# Antibody recognition of ribosomal protein uL29

The target was the large ribosomal subunit protein uL29 from an Armatimonadota bacterium.

Target sequence: MRLAQHRDQLRQSSTSELERMLQEERKNLFMARRDSATKQLENPRRMRQARKNIARILTFIRQRELESAKGNG

Starting antibody Fv, numbered sequentially along each chain: VH: QVQLQESGPGLVAPSQSLSITCTVSGFSLTSNAVNWVRQPPGKGLEWLGMIYSNGNTNYNSALKSRLSISKDNSKSQVFLKMNSLHTDDTARYYCARQDGIEFAYWGQGTTLTVSS VL: DIVLTQSPASLSASVGETVTITCRASGNVYKYLAWYQQKQGKSPQLLVYSASRLADGVPSRFSGSGSGTQYSLKINSLQPEDFGSYYCQHGYDYPYTFGGGTKLEIK

The two are predicted to dock like this:
């Protein structure tokens, strides 16, 4: 998925869906770390991509938290 | 000027299928999500589902088995299809553009009557 | 599914009065709550989002508040154009759901 399409999907997703996606990416990162440690077929891009996805998801959640804290804007 | 306009068959018999088209202007379906909401006569609003800008969908689980949302980006059209209609599906059907996660822009709605 | 319970279901008030409509959620919606106004025969119009933020062009006599499972819409100094129905809607979790509505009639 291209970066612009992924950011759009995150922006358009409910916050509970972002939380679900976050848990999936954390699981993906855990599996990638485990696979690397056991010398199975490894893909170092899996770990890097999972970390980037986690960061992007957290950014949108934080932006929504800040928006609701501003009150009548 | 963001605009959405729904068009549909008006009257449909029970057990048949519904197809409603939402034609949009003033924004691109490649960067905006569209949601479908219906309102039975004299009653409240019910969210049906959405289509993301990338084409992924989310449906109200109560209707998911009968419901399909698709789009044609080049025609600026979003399509709502619903199978196995019954009289409880009689409602005004709206499409709405999502602004953030809120429904800031609505079409005028189109009335569907499901009757013998 | 998160159920939104609005009260009252209907309300009569005079021009100039202040009214409050409440919306109670069956689970936490974390301030992802919007309010819509719908005049007879028209589409809903967004009034408030994120529990307390006014949409563009909405008069300051409207205000929203709340957190957790309890939310309110307050209309100060009612005007004749405020007649209609009001709906809360949460945007926290799928499916998105609406309250049952409050019909506001001006005496």
């Amino acid at each position: 998925m291209r970066l612009a399409q992924h950011r759009d999907q995150l922006r358009q997703s409910s916050t509970s869906e972002l939380e679900r996606m976050l848990q999936e990416e954390r699981k993906n990162l855990f599996m990638a770390r485990r696979d690397s440690a056991t010398k199975q077929l490894e893909n170092p891009r899996r770990m890097r991509q999972a970390r980037k996805n986690i960061a992007r998801i957290l950014t949108f959640i934080r932006q929504r938290e800040l928006e609701s804290a501003k009150g009548n804007g | 000027q963001v605009q959405l306009q729904e068009s549909g068959p008006g009257l449909v018999a029970p057990s048949q299928s519904l197809s409603i088209t939402c034609t949009v202007s003033g924004f691109s379906l490649t960067s905006n999500a569209v949601n479908w909401v219906r309102q039975p006569p004299g009653k409240g609003l019910e969210w049906l589902g959405m289509i993301y800008s990338n084409g992924n969908t989310n449906y109200n689980s109560a209707l998911k088995s009968r419901l399909s949302i698709s789009k044609d980006n080049s025609k600026s059209q979003v399509f709502l299809k619903m199978n196995s209609l019954h009289t409880d599906d009689t409602a005004r059907y709206y499409c709405a553009r999502q602004d953030g996660i809120e429904f800031a822009y609505w079409g005028q709605g189109t009335t569907l009557t499901v009757s013998s | 599914d998160i159920v939104l319970t609005q009260s009252p279901a209907s309300l009569s008030a005079s021009v100039g009065e202040t009214v409050t409509i409440t919306c109670r959620a069956s689970g936490n919606v974390y301030k992802y709550l919007a309010w819509y106004q719908q005049k007879q025969g028209k589409s809903p119009q967004l009034l408030v989002y994120s529990a307390s933020r006014l949409a563009d062009g909405v008069p300051s006599r409207f205000s929203g508040s709340g957190s957790g499972t309890q939310y309110s819409l307050k209309i100060n100094s009612l005007q004749p154009e405020d007649f209609g129905s009001y709906y809360c809607q949460h945007g926290y979790d799928y499916p998105y759901t609406f309250g049952g509505g409050t019909k506001l009639e001006i005496k």

All structures and outcomes described here were predicted by computation, and none was measured in an experiment.

## 1. Light-chain L54R and Y96T

The light-chain L54R/Y96T mutant was built from the starting design, the first reference. It was predicted to be the weaker binder, and the reference stayed.

Y96, in CDR-L3, had packed against target S14, a contact the shorter threonine did not maintain. In CDR-L2, L54 had no stable contact and arginine only grazed target N72. Heavy-chain Y52 also left target S13 for a hydrogen bond with E17, and the light-chain Y92 backbone lost a hydrogen bond to target S16. A looser hold around the target's S13–S14 loop was a plausible cause.

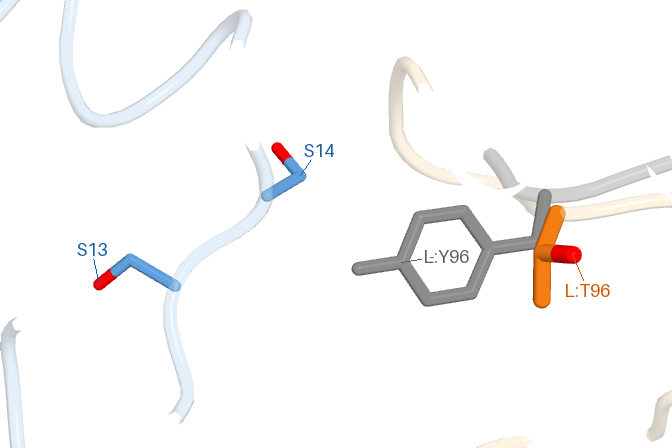
Light-chain Y96T near target S13 and S14, with the old side chain gray, the new one orange and target residues blue. Here and below, any dashes link polar atoms that lie close in one sampled model; the discussion ignores those that don't recur across predictions.

## 2. Heavy-chain N32Y and light-chain Y49F

The mutant carrying heavy-chain N32Y and light-chain Y49F appeared in the prediction to bind about as strongly as the reference, and was not kept.

Heavy-chain position 32, in CDR-H1, only brushed target Q12 as either asparagine or tyrosine. Light-chain framework position 49 was equally marginal to target E67 with or without its hydroxyl. Neither the added ring nor the lost hydroxyl seemed to matter to this interface.

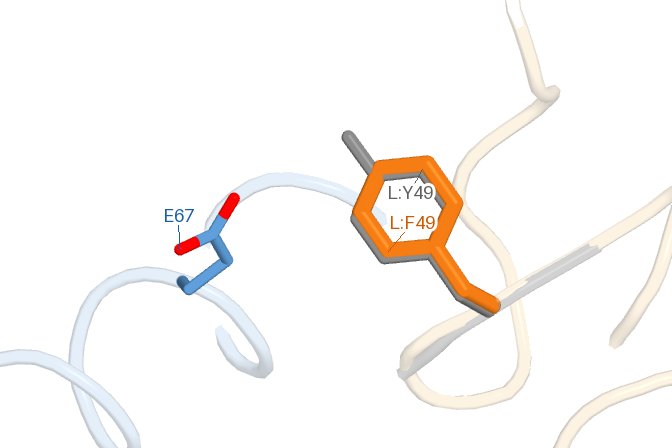
Light-chain Y49F beside target E67.

## 3. Heavy-chain A33L and M50T

Heavy-chain A33L and M50T together made predicted binding far weaker, and were discarded.

A33, in CDR-H1, had packed against target Q12, which M50 in CDR-H2 touched lightly. The mutant could not be placed on the target with confidence, so its contacts were unknown. Leucine may have crowded a space suited to a methyl group, although shortening the methionine could also have disturbed the site.

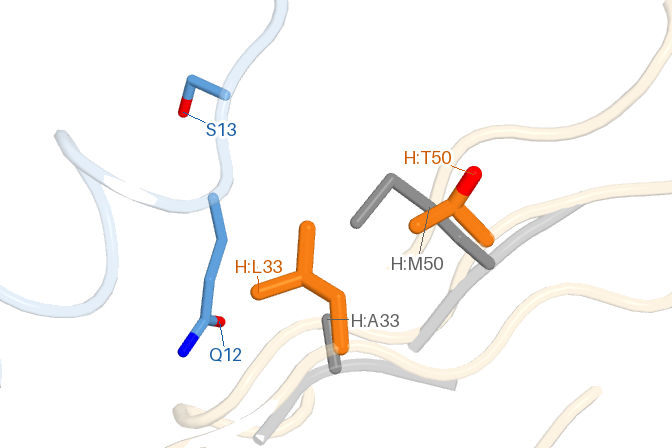
Heavy-chain A33L and M50T, overlaid on the reference pose near target Q12 and S13.

## 4. Light-chain Y92G and Y94G

The light-chain Y92G/Y94G mutant was made from the same reference. It was by far the weaker binder in the prediction, and was dropped.

In CDR-L3, Y92 had packed against target T15 and S16 and hydrogen-bonded to E19, while its backbone bonded to S16. Y94 had rested on target S14 and E17 and bonded to the S14 backbone. No reliable complex emerged for the mutant. Paired glycines removed both rings and probably made the loop too flexible to present its backbone well.

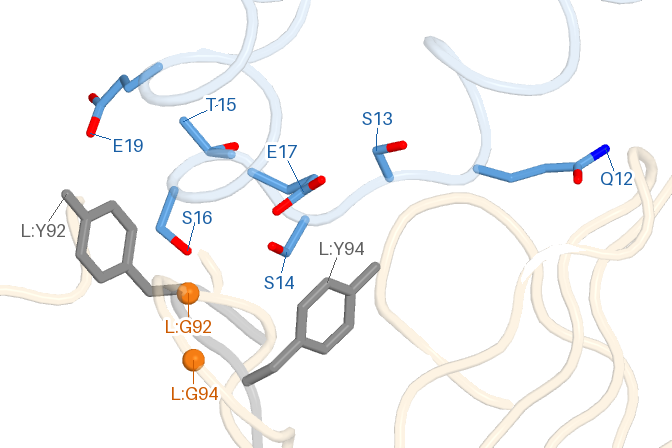
Light-chain Y92G and Y94G, overlaid on the reference pose beside target Q12 through E17 and E19.

## 5. Heavy-chain G100L and light-chain Y96D

The mutant with heavy-chain G100L and light-chain Y96D was predicted to bind much less strongly than the reference, and was set aside.

G100, in CDR-H3, had lain just within reach of target R11 and Q12, and Y96 had packed against target S14. The mutant's placement was uncertain. Leucine might not have fitted where glycine did, and aspartate replaced an aromatic surface with a charge that is costly to bury. Either could have been responsible.

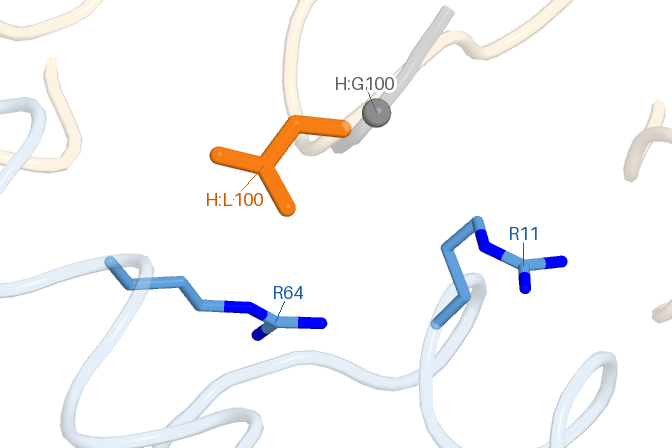
Heavy-chain G100L, overlaid on the reference pose near target R11 and R64.

## 6. Heavy-chain N58K and E102R

Heavy-chain N58K and E102R made predicted binding stronger, and this mutant became the reference.

Neither N58 in CDR-H2 nor E102 in CDR-H3 had held a stable contact. Now K58 formed a salt bridge with target E17, and R102 with target E67. Around E67, light-chain Y49 and S50 gained packing and S50 a hydrogen bond. Light-chain R53 gave up its own bridge to E67 but also escaped the like charge of target K70. Long, positive side chains evidently suited these glutamates, though the share of each mutation was unresolved.

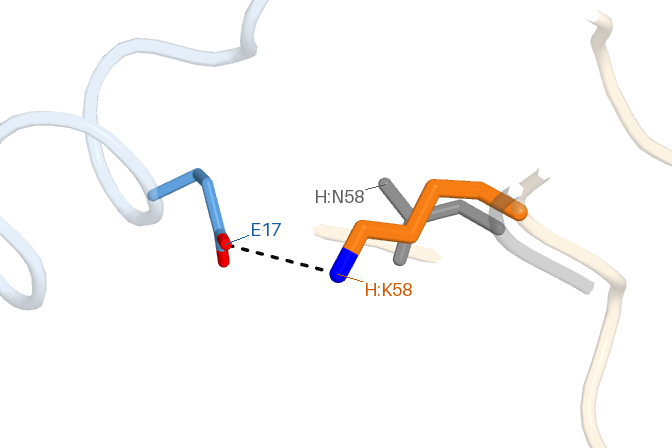
Heavy-chain N58K beside target E17.

## 7. Heavy-chain T30D and light-chain Y92T

Heavy-chain T30D and light-chain Y92T were introduced into the new reference. The mutant was computed to be much the weaker binder, and was not retained.

T92 kept backbone hydrogen bonds to target S16 and added one to T15, but lost the tyrosine's packing and its bond to E19. Light-chain Y49 also stopped packing against target E67. Heavy-chain position 30, in CDR-H1, remained at the fringe of target D8, where aspartate may have met some repulsion. These contacts did not clearly explain so large a drop.

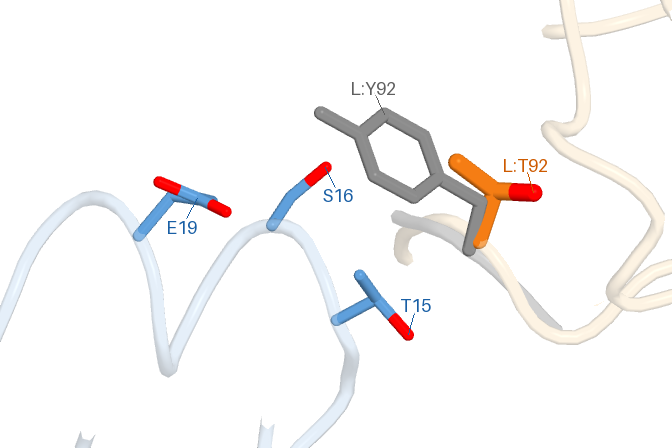
Light-chain Y92T near target T15, S16 and E19.

## 8. Light-chain G91S and Y92L

The light-chain G91S/Y92L mutant appeared in the prediction to bind more strongly than the reference, and replaced it.

Position 91 only skimmed target S14 and T15, before and after. L92 lost the ring's packing on target T15, S16 and E19 and the hydrogen bond to E19, yet preserved its backbone bonds to S16. The tyrosine side chain was therefore dispensable in this setting.

The gains lay elsewhere. Light-chain D93 traded a hydrogen bond to target S16 for a salt bridge with R20, heavy-chain I101 packed against target R64, and light-chain R53 against target G71. The pair may have reseated CDR-L3, but neither mutation could be credited alone.

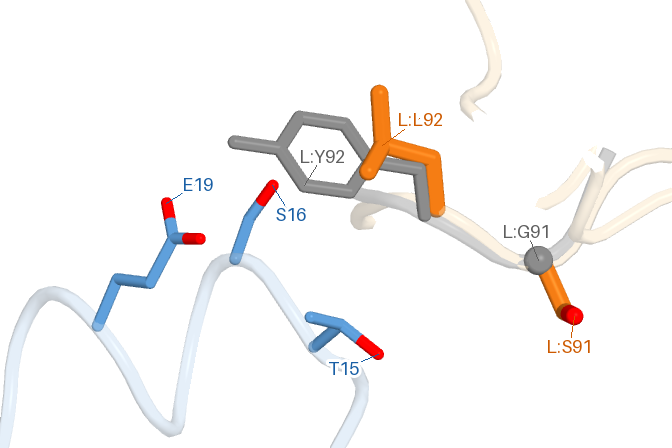
Light-chain Y92L and G91S near target T15, S16 and E19.

## 9. Heavy-chain N54D and G100Y

Heavy-chain N54D and G100Y weakened predicted binding greatly, leaving the reference unchanged.

N54, in CDR-H2, had hydrogen-bonded to target Q9, and aspartate lacks its donor group. Tyrosine added a large ring at position 100, close to target R11 and Q12. No dependable structure of the complex was obtained. Together with G100L, this suggested little room at position 100, although both came with a second mutation.

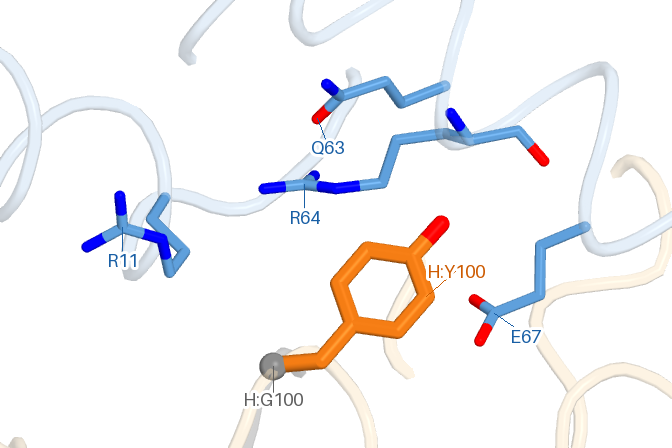
Heavy-chain G100Y, overlaid on the reference pose near target R11, Q63, R64 and E67.

## 10. Light-chain L92F and Y94L

The light-chain L92F/Y94L mutant was derived from the reference. It was modelled as the weaker binder, and was not adopted.

F92 restored packing against target T15 and S16 but retained only part of the backbone bonding to S16. L94 merely grazed target E17, losing the tyrosine's packing and its hydrogen bond to the S14 backbone. Heavy-chain K58 lost its bridge to target E17, while heavy-chain Y52 again turned from S13 to E17. Light-chain Y32 and S50 gained contacts with target T15 and S68, respectively, but these apparently did not offset the disruption around the target loop.

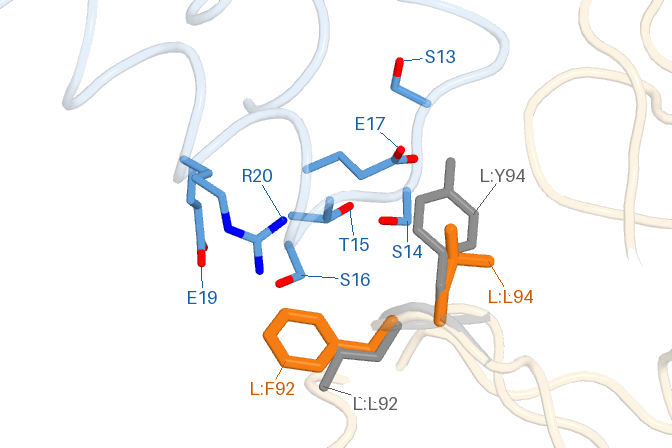
Light-chain L92F and Y94L beside target S13 through E17, E19 and R20.

## 11. Heavy-chain S53R and light-chain Y32F

The mutant combining heavy-chain S53R and light-chain Y32F was expected to bind far less strongly than the reference, and was discarded.

S53, in CDR-H2, had hydrogen-bonded to target Q12 through both backbone and side chain. Y32, in CDR-L1, had packed against target T15 and R64. The mutant found no convincing position on the target. Since phenylalanine preserved the ring, the bulky arginine beside Q12 was the likelier cause, though this was not tested separately.

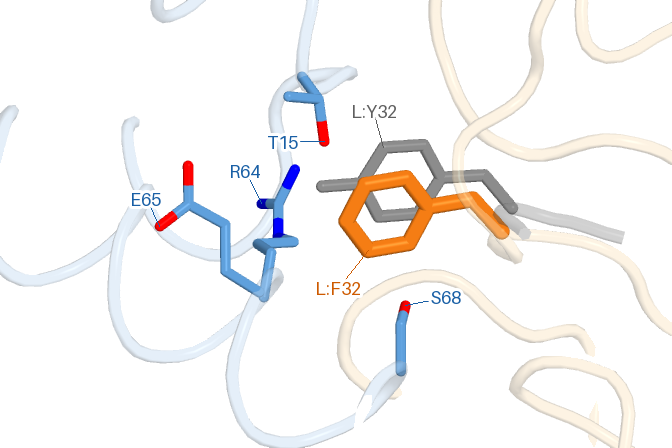
Light-chain Y32F, overlaid on the reference pose near target T15, R64, E65 and S68.

## 12. Heavy-chain A33L and light-chain Y96R

Heavy-chain A33L with light-chain Y96R made computed binding much weaker, and neither was carried forward.

A33 and Y96 had packed against target Q12 and S14, respectively. With leucine at one and a flexible, charged arginine at the other, the complex could not be modelled reliably. Both positions had figured in earlier losses, so crowding and the removal of aromatic packing were both plausible.

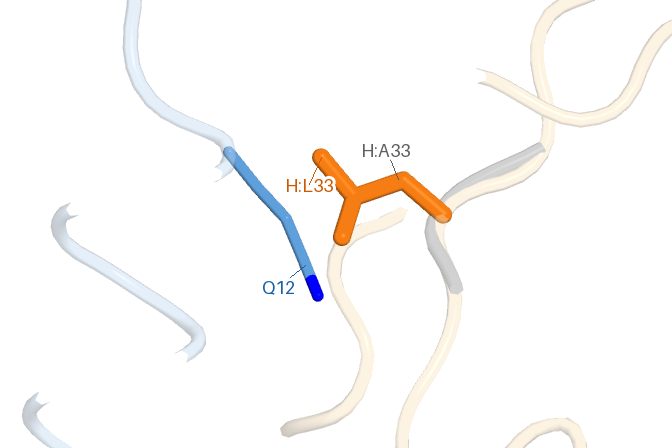
Heavy-chain A33L, overlaid on the reference pose beside target Q12.

## 13. Heavy-chain A33H and light-chain R53S

The heavy-chain A33H, light-chain R53S mutant was built from the reference. It was predicted to be a far weaker binder, and was dropped.

Histidine put a ring where alanine had met target Q12. Serine shortened a CDR-L2 side chain that had lain against target E67 and G71. The binding arrangement was again uncertain. Every enlargement of A33 had now coincided with this result, pointing to a tight space, although R53S may have contributed.

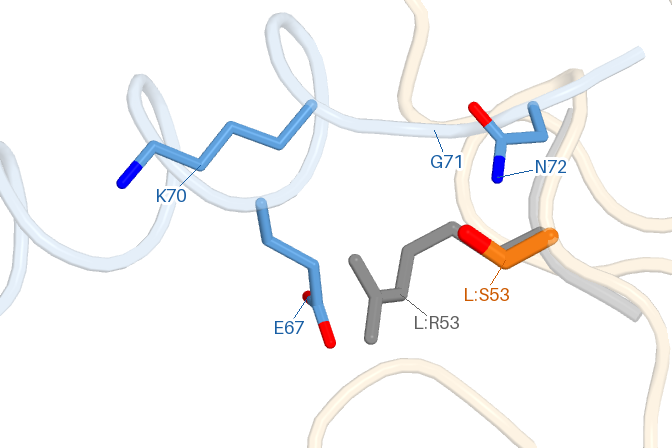
Light-chain R53S, overlaid on the reference pose near target E67, K70, G71 and N72.

## 14. Heavy-chain M50S and Q98L

The heavy-chain M50S/Q98L mutant appeared in the prediction to bind much less strongly than the reference, which was retained.

Q98, in CDR-H3, had hydrogen-bonded to the backbone of target Q12, something a leucine side chain cannot do, and M50 had lightly touched Q12. Neither replacement held a stable contact. The antibody shifted on the target, and heavy-chain Y52 lost its contacts with S13 and its packing on Q9. The grip around Q12 thus seemed to help position the whole Fv.

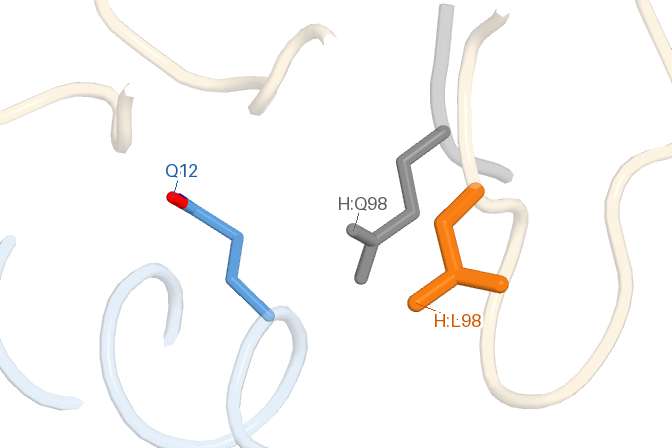
Heavy-chain Q98L beside target Q12.

## 15. Heavy-chain I101V and light-chain Y30S

Heavy-chain I101V and light-chain Y30S left predicted binding about the same, and the reference stood.

I101, in CDR-H3, had packed against target R64, whereas valine only brushed R64 and R11 through S14. Y30, in CDR-L1, had scarcely reached target S68, and serine made no lasting contact. Neither contact seemed essential.

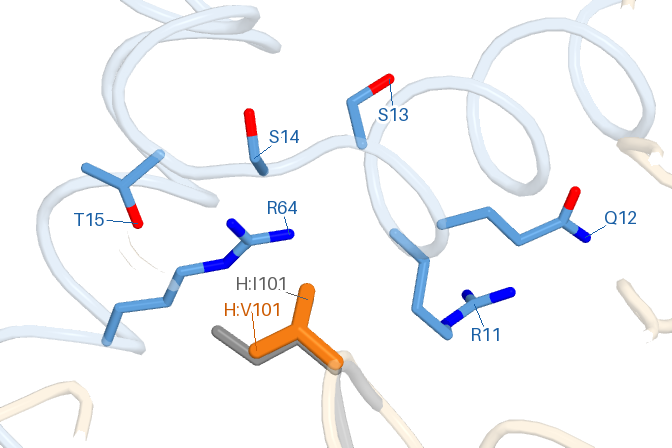
Heavy-chain I101V near target R11 through T15 and R64.

## The final design and what the target favors

The best design was mutant 8, which carried heavy-chain N58K and E102R and light-chain G91S and Y92L. It was predicted to bind far more strongly than the starting antibody, with moderate confidence in its interface.

Final sequence: VH: QVQLQESGPGLVAPSQSLSITCTVSGFSLTSNAVNWVRQPPGKGLEWLGMIYSNGNTKYNSALKSRLSISKDNSKSQVFLKMNSLHTDDTARYYCARQDGIRFAYWGQGTTLTVSS VL: DIVLTQSPASLSASVGETVTITCRASGNVYKYLAWYQQKQGKSPQLLVYSASRLADGVPSRFSGSGSGTQYSLKINSLQPEDFGSYYCQHSLDYPYTFGGGTKLEIK

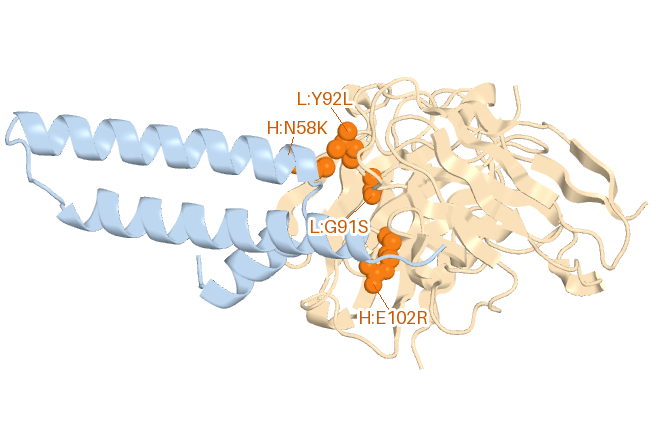
The final complex, with the target pale blue, the antibody pale orange and side chains that differ from the start as orange spheres.

The predictions favored a close, polar fit around target Q9 through S16. On the heavy chain, this meant small A33 and S53 beside target Q12, hydrogen-bonding N54 and Q98, and aromatic Y52 against target Q9, Q12 and S13. On the light chain, it meant tyrosines at 94 and 96 against target S14, and a position 92 backbone bonded to target S16. Leucine served there alongside S91.

Around this core, the predictions favored complementary charges: heavy-chain K58 and R102 facing target E17 and E67, and light-chain D93 facing target R20. Light-chain Y32 and R53 supplied packing against the target's C-terminal region.

They disfavored mutants that enlarged heavy-chain A33, S53 or G100, replaced heavy-chain M50 or Q98, or removed the ring from light-chain Y94 or Y96. Because mutations always came in pairs, these preferences remained inferences about the individual positions.